# A nanobody against microsporidian dUTPase

The target is deoxyuridine 5'-triphosphate nucleotidohydrolase from Microsporidia (the sequence may be one domain of it).

Target, numbered sequentially along the chain shown: MTVSEIRVRKINPRAKIPKRQSEGAAGYDIHSVESGRIPPNGRKSVRTGLAWDVPQSVVGLVFGRSGLALRNWIEVVETCVHPGEDKELVITLVNNGREVFEYEESSRIAQLVFVPVLSCEIDLVESLDLTERGCLGFGSTGMK

Starting nanobody, numbered the same way: EVQLVESGGGLVQAGGSLRLSCVASGIIIRDLAIAWYRQPPGNERDWVATIRGSNTAYADSVKGRFTVSRDNAKNTLYLQMNSLEPEDTATYYCWDTENDIWGQGTLVTVSS

The two are predicted to dock like this:
Amino acid sequence: MTVSEIRVRKINPRAKIPKRQSEGAAGYDIHSVESGRIPPNGRKSVRTGLAWDVPQSVVGLVFGRSGLALRNWIEVVETCVHPGEDKELVITLVNNGREVFEYEESSRIAQLVFVPVLSCEIDLVESLDLTERGCLGFGSTGMK
Amino acid sequence: EVQLVESGGGLVQAGGSLRLSCVASGIIIRDLAIAWYRQPPGNERDWVATIRGSNTAYADSVKGRFTVSRDNAKNTLYLQMNSLEPEDTATYYCWDTENDIWGQGTLVTVSS
């Protein structure tokens, strides 16, 4: 499956347009549109000023940046960017560190990775029976 | 409308105790990360303590003297302040860290 573009709209004119960290990187940097502080054990929802329009076959996964996790003990509350919703992406951060964490407008606070998704029907079964592979240890001629 | 209202401030002698209250309306504090901040006269607001679920955190300057707690039935956050010192003199605020909502503050004056 090939997706050549994913559309993004600025809700706030000061929002940063995401760029990949490098040509081959999977993630796009996500920036705060505002400055703020998160005290130890605090939780804050940070605006990005962006709304995303992803194709039906795609989901955006939001991850933390490893530098923030390792140096500042900042975790991103897991969230996704789903097709069909035209609302601002908001990144919720939790400060598990011992110091007040400060961020500025345009600080990189998360990363966004787009992945293809499958739409699967879920079958409830009584058991996970042996597959044809399991039943055919000798070959199919013995089983019929 | 969401509001946070602090109370319980006043004048106290050094070594004394006070308990501050922060009553929330329009929001349920059980699910929030709420902090106490204080602003000494002529200074910036400083972090004091945060409670999130059962987890608490304290600034070094108040550890062992101050205790944050929550009464979910009353939708109220408390700050128990013991062994008060003149440098604890400040206006104390509660702050919903997630929604960026501040109370109006309550003044604590610790006299020597």
């Amino acid at each position: 499956m090939t997706v050549s573009e994913i559309r993004v709209r600025k809700i706030n004119p000061r929002a940063k347009i995401p760029k990949r960290q490098s040509e081959g990187a999977a993630g796009y940097d996500i920036h705060s549109v505002e400055s703020g502080r998160i005290p130890p054990n605090g939780r804050k929802s940070v605006r990005t000023g962006l709304a995303w329009d992803v194709p039906q076959s795609v989901v955006g996964l939001v991850f933390g940046r490893s530098g923030l996790a390792l140096r500042n003990w900042i975790e991103v509350v897991e969230t996704c960017v789903h097709p069909g919703e035209d609302k601002e992406l908001v990144i919720t951060l939790v400060n598990n560190g011992r110091e007040v964490f400060e961020y500025e407008e345009s600080s990189r606070i998360a990363q966004l990775v787009f992945v293809p998704v499958l739409s699967c029907e879920i079958d409830l079964v009584e058991s996970l029976d042996l597959t044809e592979r399991g039943c055919l240890g000798f070959g199919s001629t013995g089983m019929k | 409308e969401v509001q946070l209202v602090e109370s319980g401030g006043g004048l106290v002698q050094a070594g004394g105790s006070l308990r501050l209250s922060c009553v929330a309306s329009g929001i349920i504090i059980r699910d929030l990360a709420i902090a106490w901040y204080r602003q000494p006269p002529g200074n910036e607001r400083d972090w004091v303590a945060t409670i999130r679920g059962s987890n608490t955190a304290y600034a070094d300057s108040v550890k062992g003297r101050f205790t944050v707690s929550r009464d979910n039935a009353k939708n109220t956050l408390y700050l128990q302040m013991n062994s008060l010192e003149p440098e604890d003199t400040a206006t104390y605020y509660c702050w919903d860290t997630e929604n960026d909502i501040w109370g109006q503050g309550t003044l604590v004056t610790v006299s020597s």

The structures and the binding outcomes below are all computed estimates of interface quality, and no experiment stands behind them.

## CDR2 and CDR3 along Asn41 to Arg43

Is the R52P/T97L variant predicted to be a stronger binder than the baseline, here the starting nanobody? In CDR2, the side chain of Arg52 hydrogen-bonds to the backbone of target Asn41 and to the side chains of Asn41 and Asn96, and it also packs against Asn41. In CDR3, Thr97 packs on Pro39, and its side chain hydrogen-bonds to the backbone of Arg43.

No, much weaker by prediction. The model cannot place the variant with confidence, so its new contacts can't be read. Proline can't replace arginine's polar contacts, which probably hurts, though the pair leaves each share unknown. A losing variant is set aside, and the next trial returns to the same baseline.

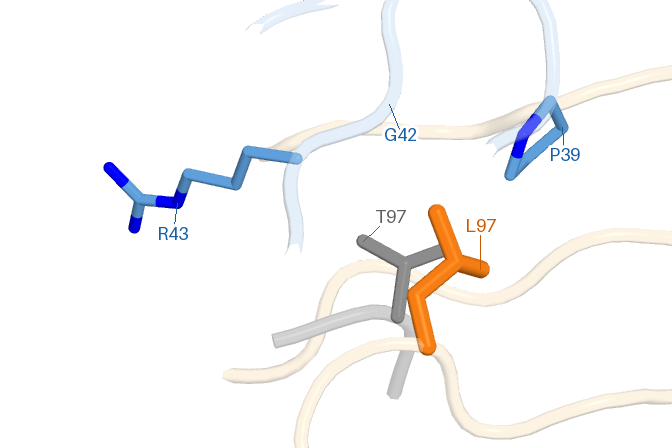
Close-up of T97L with target residues Pro39, Gly42 and Arg43; the old side chain is gray, the new one orange and the target blue. Here and below, any dashes link polar atoms that lie close in one sampled model; the text goes by what most predictions agree on, which may be fewer bonds.

Suppose A33E/T97I were present. Would this be expected to become a poorer binder of the target? Ala33, in CDR1, is a small residue packed against Gly42 and Arg43. Thr97 is again the CDR3 residue that touches Pro39 and the backbone of Arg43.

Yes, a far poorer one is predicted, with no dependable placement on the target. Glutamate is much bulkier than alanine, and a likely problem is lack of room beside Gly42. The isoleucine at 97 may contribute too.

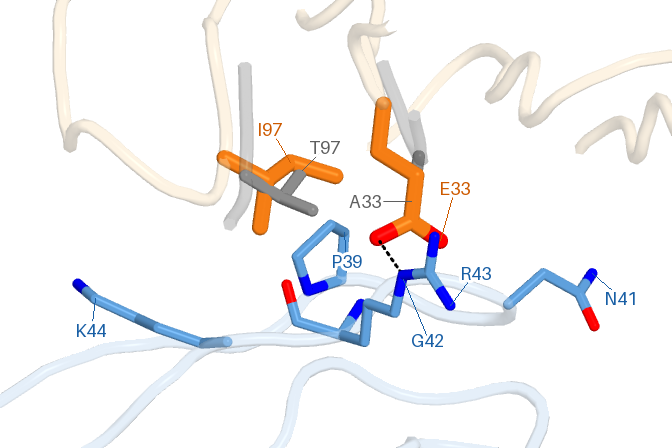
Close-up of T97I and A33E with target residues Pro39, Asn41, Gly42, Arg43 and Lys44.

Does R52Y/E98D improve predicted binding to the target? Arg52 holds Asn41 and Asn96 as before. Glu98, in CDR3, forms a salt bridge with Arg43, packs on it, and shares a backbone-to-backbone hydrogen bond with it.

No, the prediction is much worse, and the modelled pose is too uncertain to show what replaces these contacts. Tyrosine lacks arginine's charge and its capacity for several hydrogen bonds. Aspartate keeps the negative charge on a shorter side chain, so the loss at 52 is the more obvious suspect, but the trial doesn't separate the two.

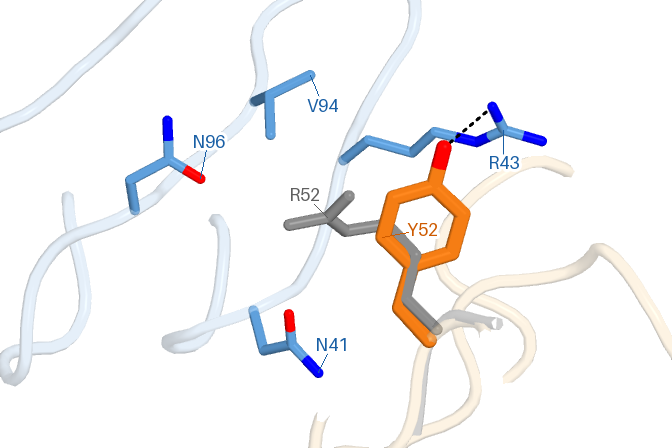
Close-up of R52Y with target residues Asn41, Arg43, Val94 and Asn96.

Is the L32I/N55Q variant a stronger predicted binder than the baseline? Leu32, in CDR1, makes only marginal contact with Arg43. Asn55, in CDR2, hydrogen-bonds to Asn41 through its own backbone, which a glutamine could in principle still do.

No, it is computed to be far weaker, and no trustworthy arrangement of the complex emerges. Both substitutions are modest in chemical terms, and the listed contacts don't explain so large a drop.

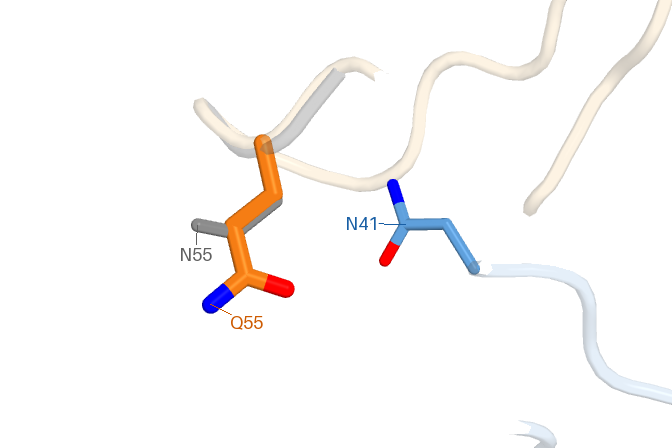
Close-up of N55Q with target residue Asn41.

Suppose R52L/E98D were present. Would the nanobody be predicted to bind the target less well? Arg52 still supplies the hydrogen bonds to Asn41 and Asn96, and Glu98 still pairs with Arg43. The change at 98 has been seen before; the one at 52 now brings in a purely greasy side chain.

Yes, much less well, again without a pose that can be relied on. Leucine has some of arginine's bulk but can neither carry charge nor hydrogen-bond, which plausibly leaves the polar asparagines unsatisfied.

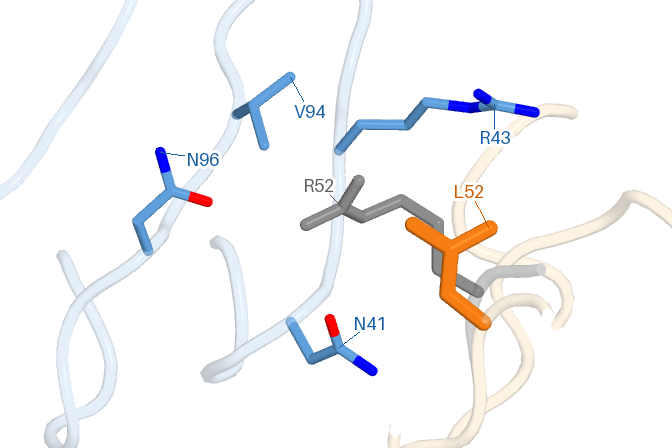
Close-up of R52L with target residues Asn41, Arg43, Val94 and Asn96.

## CDR2 beside Pro40, CDR3 beside Pro39

Does A57Y/D100W improve predicted binding? Ala57, in CDR2, packs on Pro40. Asp100, near the end of CDR3, comes only marginally close to Lys44.

No, it makes the prediction much worse, and the variant's contacts can't be assigned. Two small or medium side chains give way to large aromatic ones, so crowding is a reasonable guess. The tryptophan also removes a negative charge near a lysine.

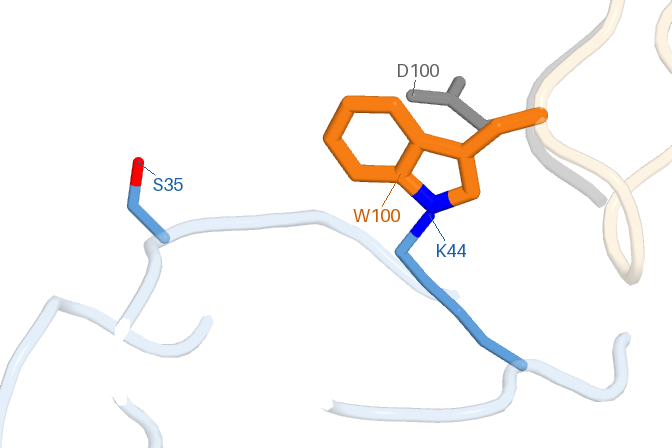
Close-up of D100W, laid onto the earlier design's pose, with target residues Ser35 and Lys44.

Is the R52S/T56S variant predicted to be a stronger binder than the baseline? Arg52 has the contacts with Asn41 and Asn96 already described. Thr56, its CDR2 neighbor, makes only slight contact with Asn41.

No, weaker, by a plain margin. The binding arrangement is left unresolved. Serine can hydrogen-bond, but it is short and uncharged, so it probably can't span the distance that arginine does. The change at 56 is slight, though its share isn't isolated.

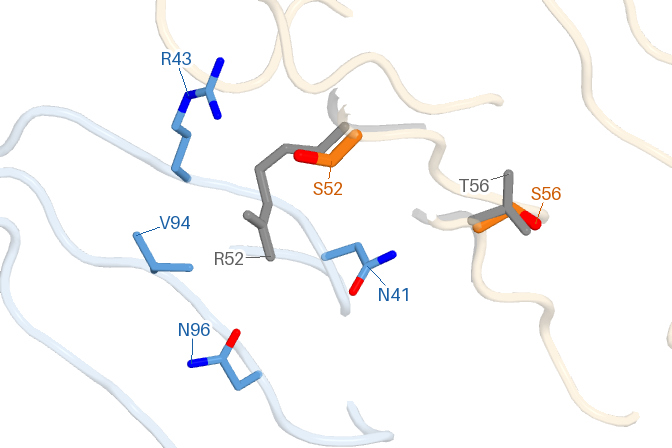
Close-up of R52S and T56S with target residues Asn41, Arg43, Val94 and Asn96.

Suppose A57I/T97V were present. Would this become a poorer binder by prediction? Ala57 packs on Pro40. Thr97 packs on Pro39 and reaches the backbone of Arg43 with its side chain, a hydrogen bond that valine cannot make.

No, a better one, and this variant becomes the new baseline. Ile57 now packs on Asn41, and Val97 keeps its contact with Pro39. Thr50 gains a hydrogen bond from its backbone to Asn41. In exchange, Ala33 no longer packs on Arg43, and Glu98 loses its backbone-to-backbone hydrogen bond there. Added greasy surface may outweigh the lost polar contacts, but the two substitutions share the credit.

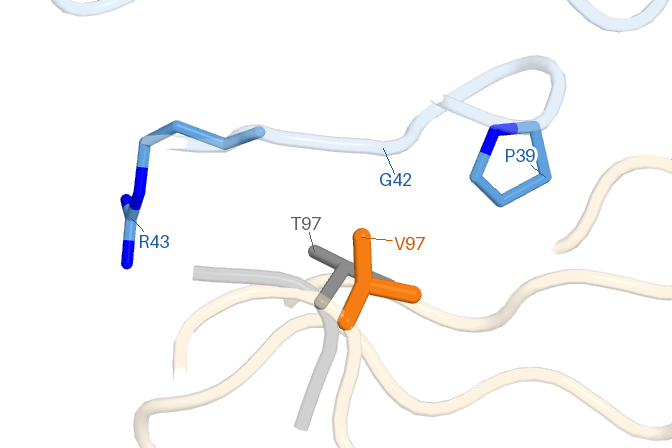
Close-up of T97V with target residues Pro39, Gly42 and Arg43.

Does R52K/V97I improve predicted binding over this new baseline? Arg52 hydrogen-bonds through its side chain to both the backbone and the side chain of Asn41. Val97 packs on Pro39.

No, it is far worse in the prediction, with no clear pose to inspect. Lysine keeps the positive charge but offers fewer hydrogen bonds than arginine, so charge alone may not be enough at 52. Isoleucine is also slightly larger than valine, and its part in the result is unknown.

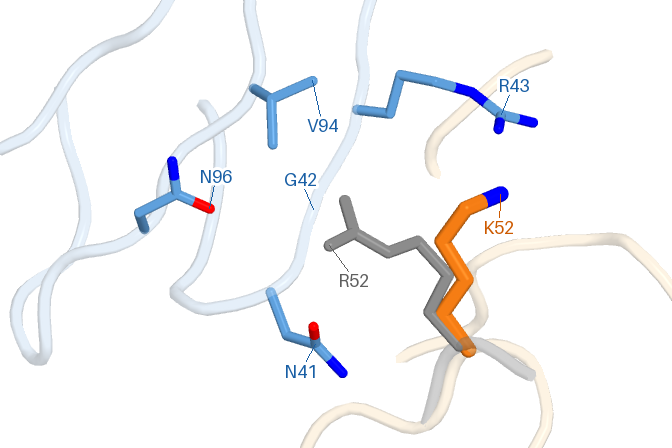
Close-up of R52K, laid onto the earlier design's pose, with target residues Asn41, Gly42, Arg43, Val94 and Asn96.

## The core of the binding face, near Pro39 and Arg37

Is the A35S/Y58W variant a stronger binder than the baseline, as modelled? Ala35, in CDR1, just reaches Pro39. Tyr58, at the end of CDR2, hydrogen-bonds to target Arg98 through its backbone.

No, much weaker, and the model settles on no reliable placement. A tryptophan has the same backbone as a tyrosine, so the contacts offer no clear reason for the loss.

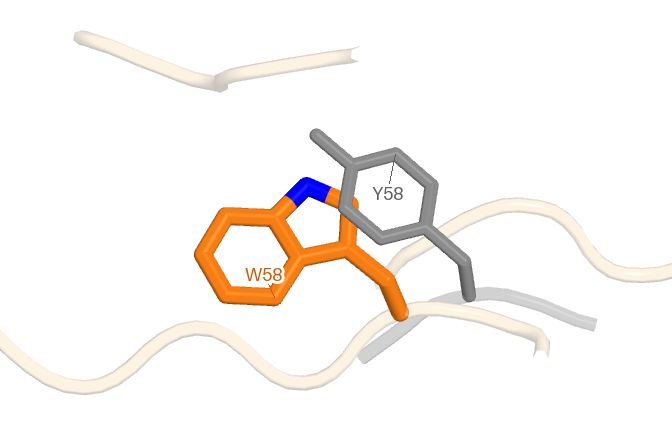
Close-up of Y58W, where no target residue is close enough to be drawn.

Suppose I51V/W95V were present. Would the binder be expected to do worse against the target? Ile51, in CDR2, has only a slight contact with Asn41. Trp95, in CDR3, is a large aromatic residue packed on Arg37 and Pro39.

No, it is predicted to do better, and it takes over as the baseline. Val51 still grazes Asn41, while Val95 makes no lasting contact with the target. Other residues gain: the Asn55 side chain now hydrogen-bonds to Asn41, and the backbones of Val97 and Glu98 each hydrogen-bond to Lys44. Glu98 gives up its salt bridge with Arg43. Perhaps the smaller side chains let CDR3 sit differently, though neither substitution can be credited alone.

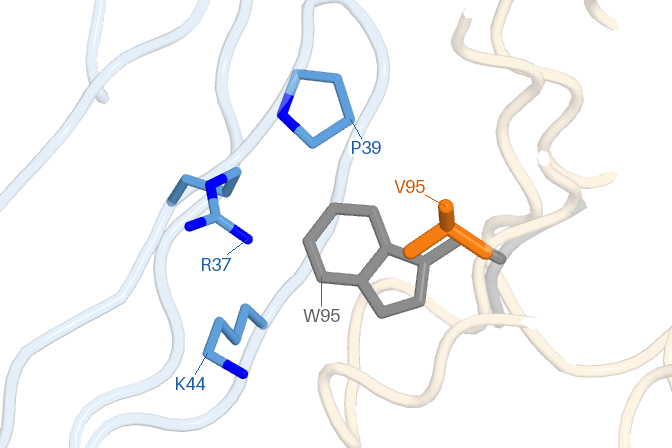
Close-up of W95V with target residues Arg37, Pro39 and Lys44.

Does R52I/N99H improve predicted binding? Arg52 keeps its side-chain hydrogen bonds to Asn41. Asn99, in CDR3, has a marginal contact with Lys44.

No, it makes the prediction far worse, and the new contacts remain undefined. Isoleucine, like leucine before it, brings no charge and no hydrogen bonds to a polar spot. Histidine at 99 adds a second uncertainty.

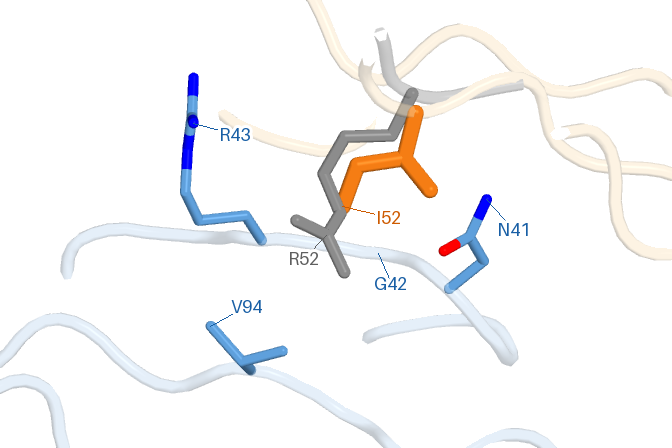
Close-up of R52I, laid onto the earlier design's pose, with target residues Asn41, Gly42, Arg43 and Val94.

## CDR2 by Arg98, CDR3 by Lys44

Is the Y58H/D100P variant a stronger predicted binder than the baseline? Tyr58 makes its backbone hydrogen bond to Arg98, and Asp100 lies at the fringe of contact with Lys44.

No, far weaker, with the complex left poorly defined. Proline removes the negative charge near Lys44, a possible part of the cause, but so marginal a contact hardly accounts for the whole loss.

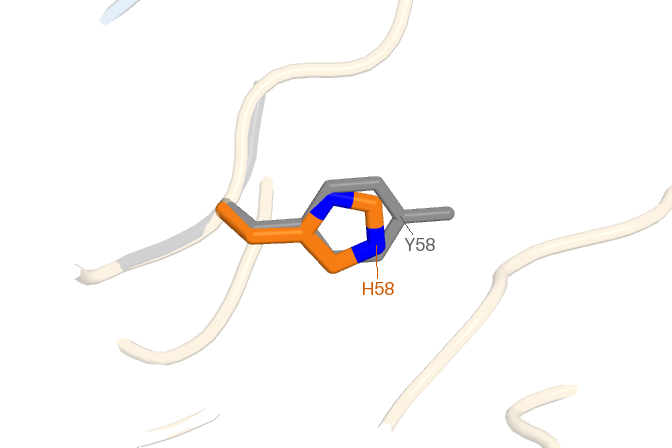
Close-up of Y58H, laid onto the earlier design's pose, where no target residue is close enough to be drawn.

Suppose Y58F/D100L were present. Would this become a poorer binder in the prediction? The same two positions change. Phenylalanine keeps tyrosine's ring and drops only its hydroxyl, whereas leucine replaces a charged side chain with a greasy one.

Yes, a much poorer one, and no contact map can be trusted. The lost charge at 100 is again a candidate, while the contacts give no direct reason for sensitivity at 58.

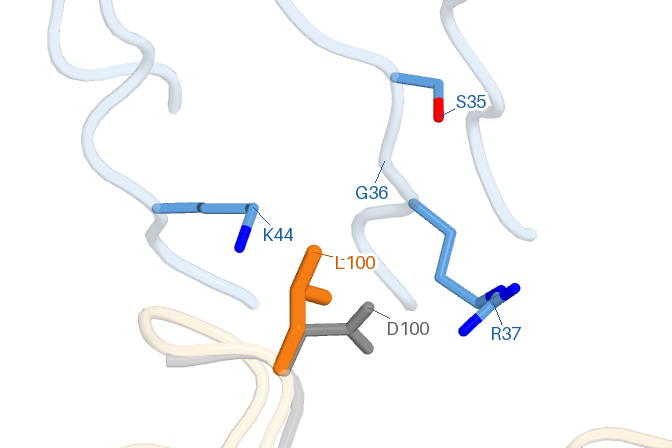
Close-up of D100L, laid onto the earlier design's pose, with target residues Ser35, Gly36, Arg37 and Lys44.

Does R52Y/E98S improve predicted binding? Arg52 holds Asn41. Glu98 now packs on Lys44 and Ser45, hydrogen-bonds to Lys44 through its backbone, and uses its side chain to hydrogen-bond with both the backbone and the side chain of Ser45.

No, it is much worse by prediction, and the pose is lost to uncertainty. Each substitution removes a charged side chain with several polar contacts, so both may contribute.

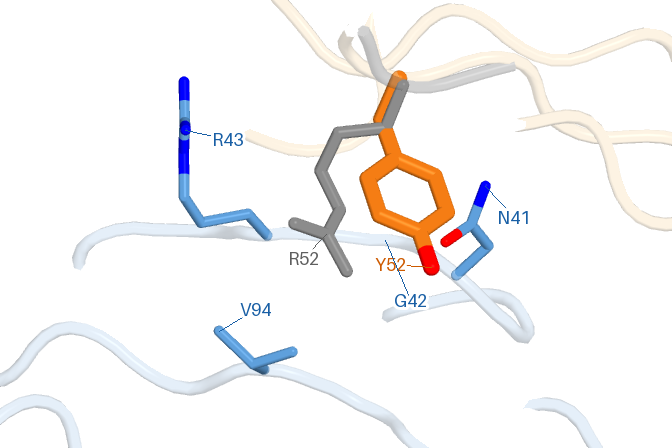
Close-up of R52Y, laid onto the earlier design's pose, with target residues Asn41, Gly42, Arg43 and Val94.

## The finished interface

The best design is the I51V/W95V variant, which also carries A57I/T97V. It is predicted to be far better than the starting nanobody, with moderate confidence in its interface.

Final nanobody: EVQLVESGGGLVQAGGSLRLSCVASGIIIRDLAIAWYRQPPGNERDWVATVRGSNTIYADSVKGRFTVSRDNAKNTLYLQMNSLEPEDTATYYCVDVENDIWGQGTLVTVSS

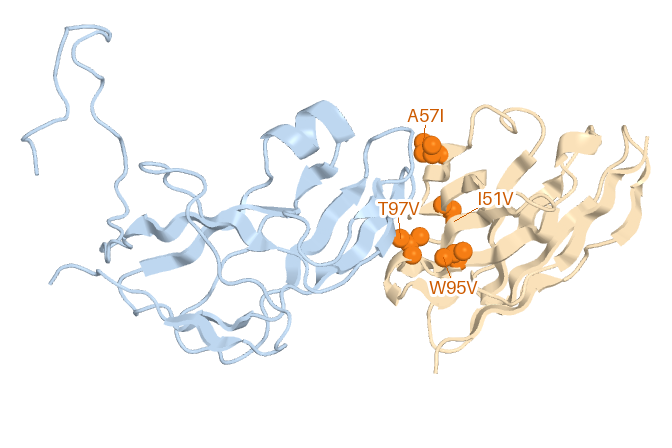
The whole final complex, with the target pale blue, the binder pale orange and the side chains that differ from the start shown as orange spheres.

## What this target wants from a binder

The predictions favor a binder that lies along target residues Pro39 to Ser45 and also reaches Arg98. Position 52 gives the most consistent message: keep arginine, whose side chain hydrogen-bonds to Asn41. Proline, tyrosine, leucine, serine, lysine and isoleucine all lose there, though always alongside a second substitution.

Position 97 seems to want a compact greasy side chain against Pro39. Valine appears in the improved designs, while leucine and isoleucine appear only in losing pairs. At 57, isoleucine fares well in its pair and tyrosine poorly, which hints at moderate size. A large aromatic at 95 is evidently not required, since the best design has valine there.

Near Lys44 and Ser45, the predictions favor keeping Glu98. Its replacements were tried only together with changes at 52, so its own weight is unproven. Keeping Asp100 also looks prudent, as tryptophan, proline and leucine all lose there in pairs. In the final model, Asp60 forms a salt bridge with Arg98, so acidic side chains suit this basic edge.

Tyr58 is best left alone, although its contacts don't say why. The same caution applies to Ala33, where the one bulky, charged replacement lost. Above all, avoid trading Arg52 for a side chain that is shorter, greasy or less able to hydrogen-bond.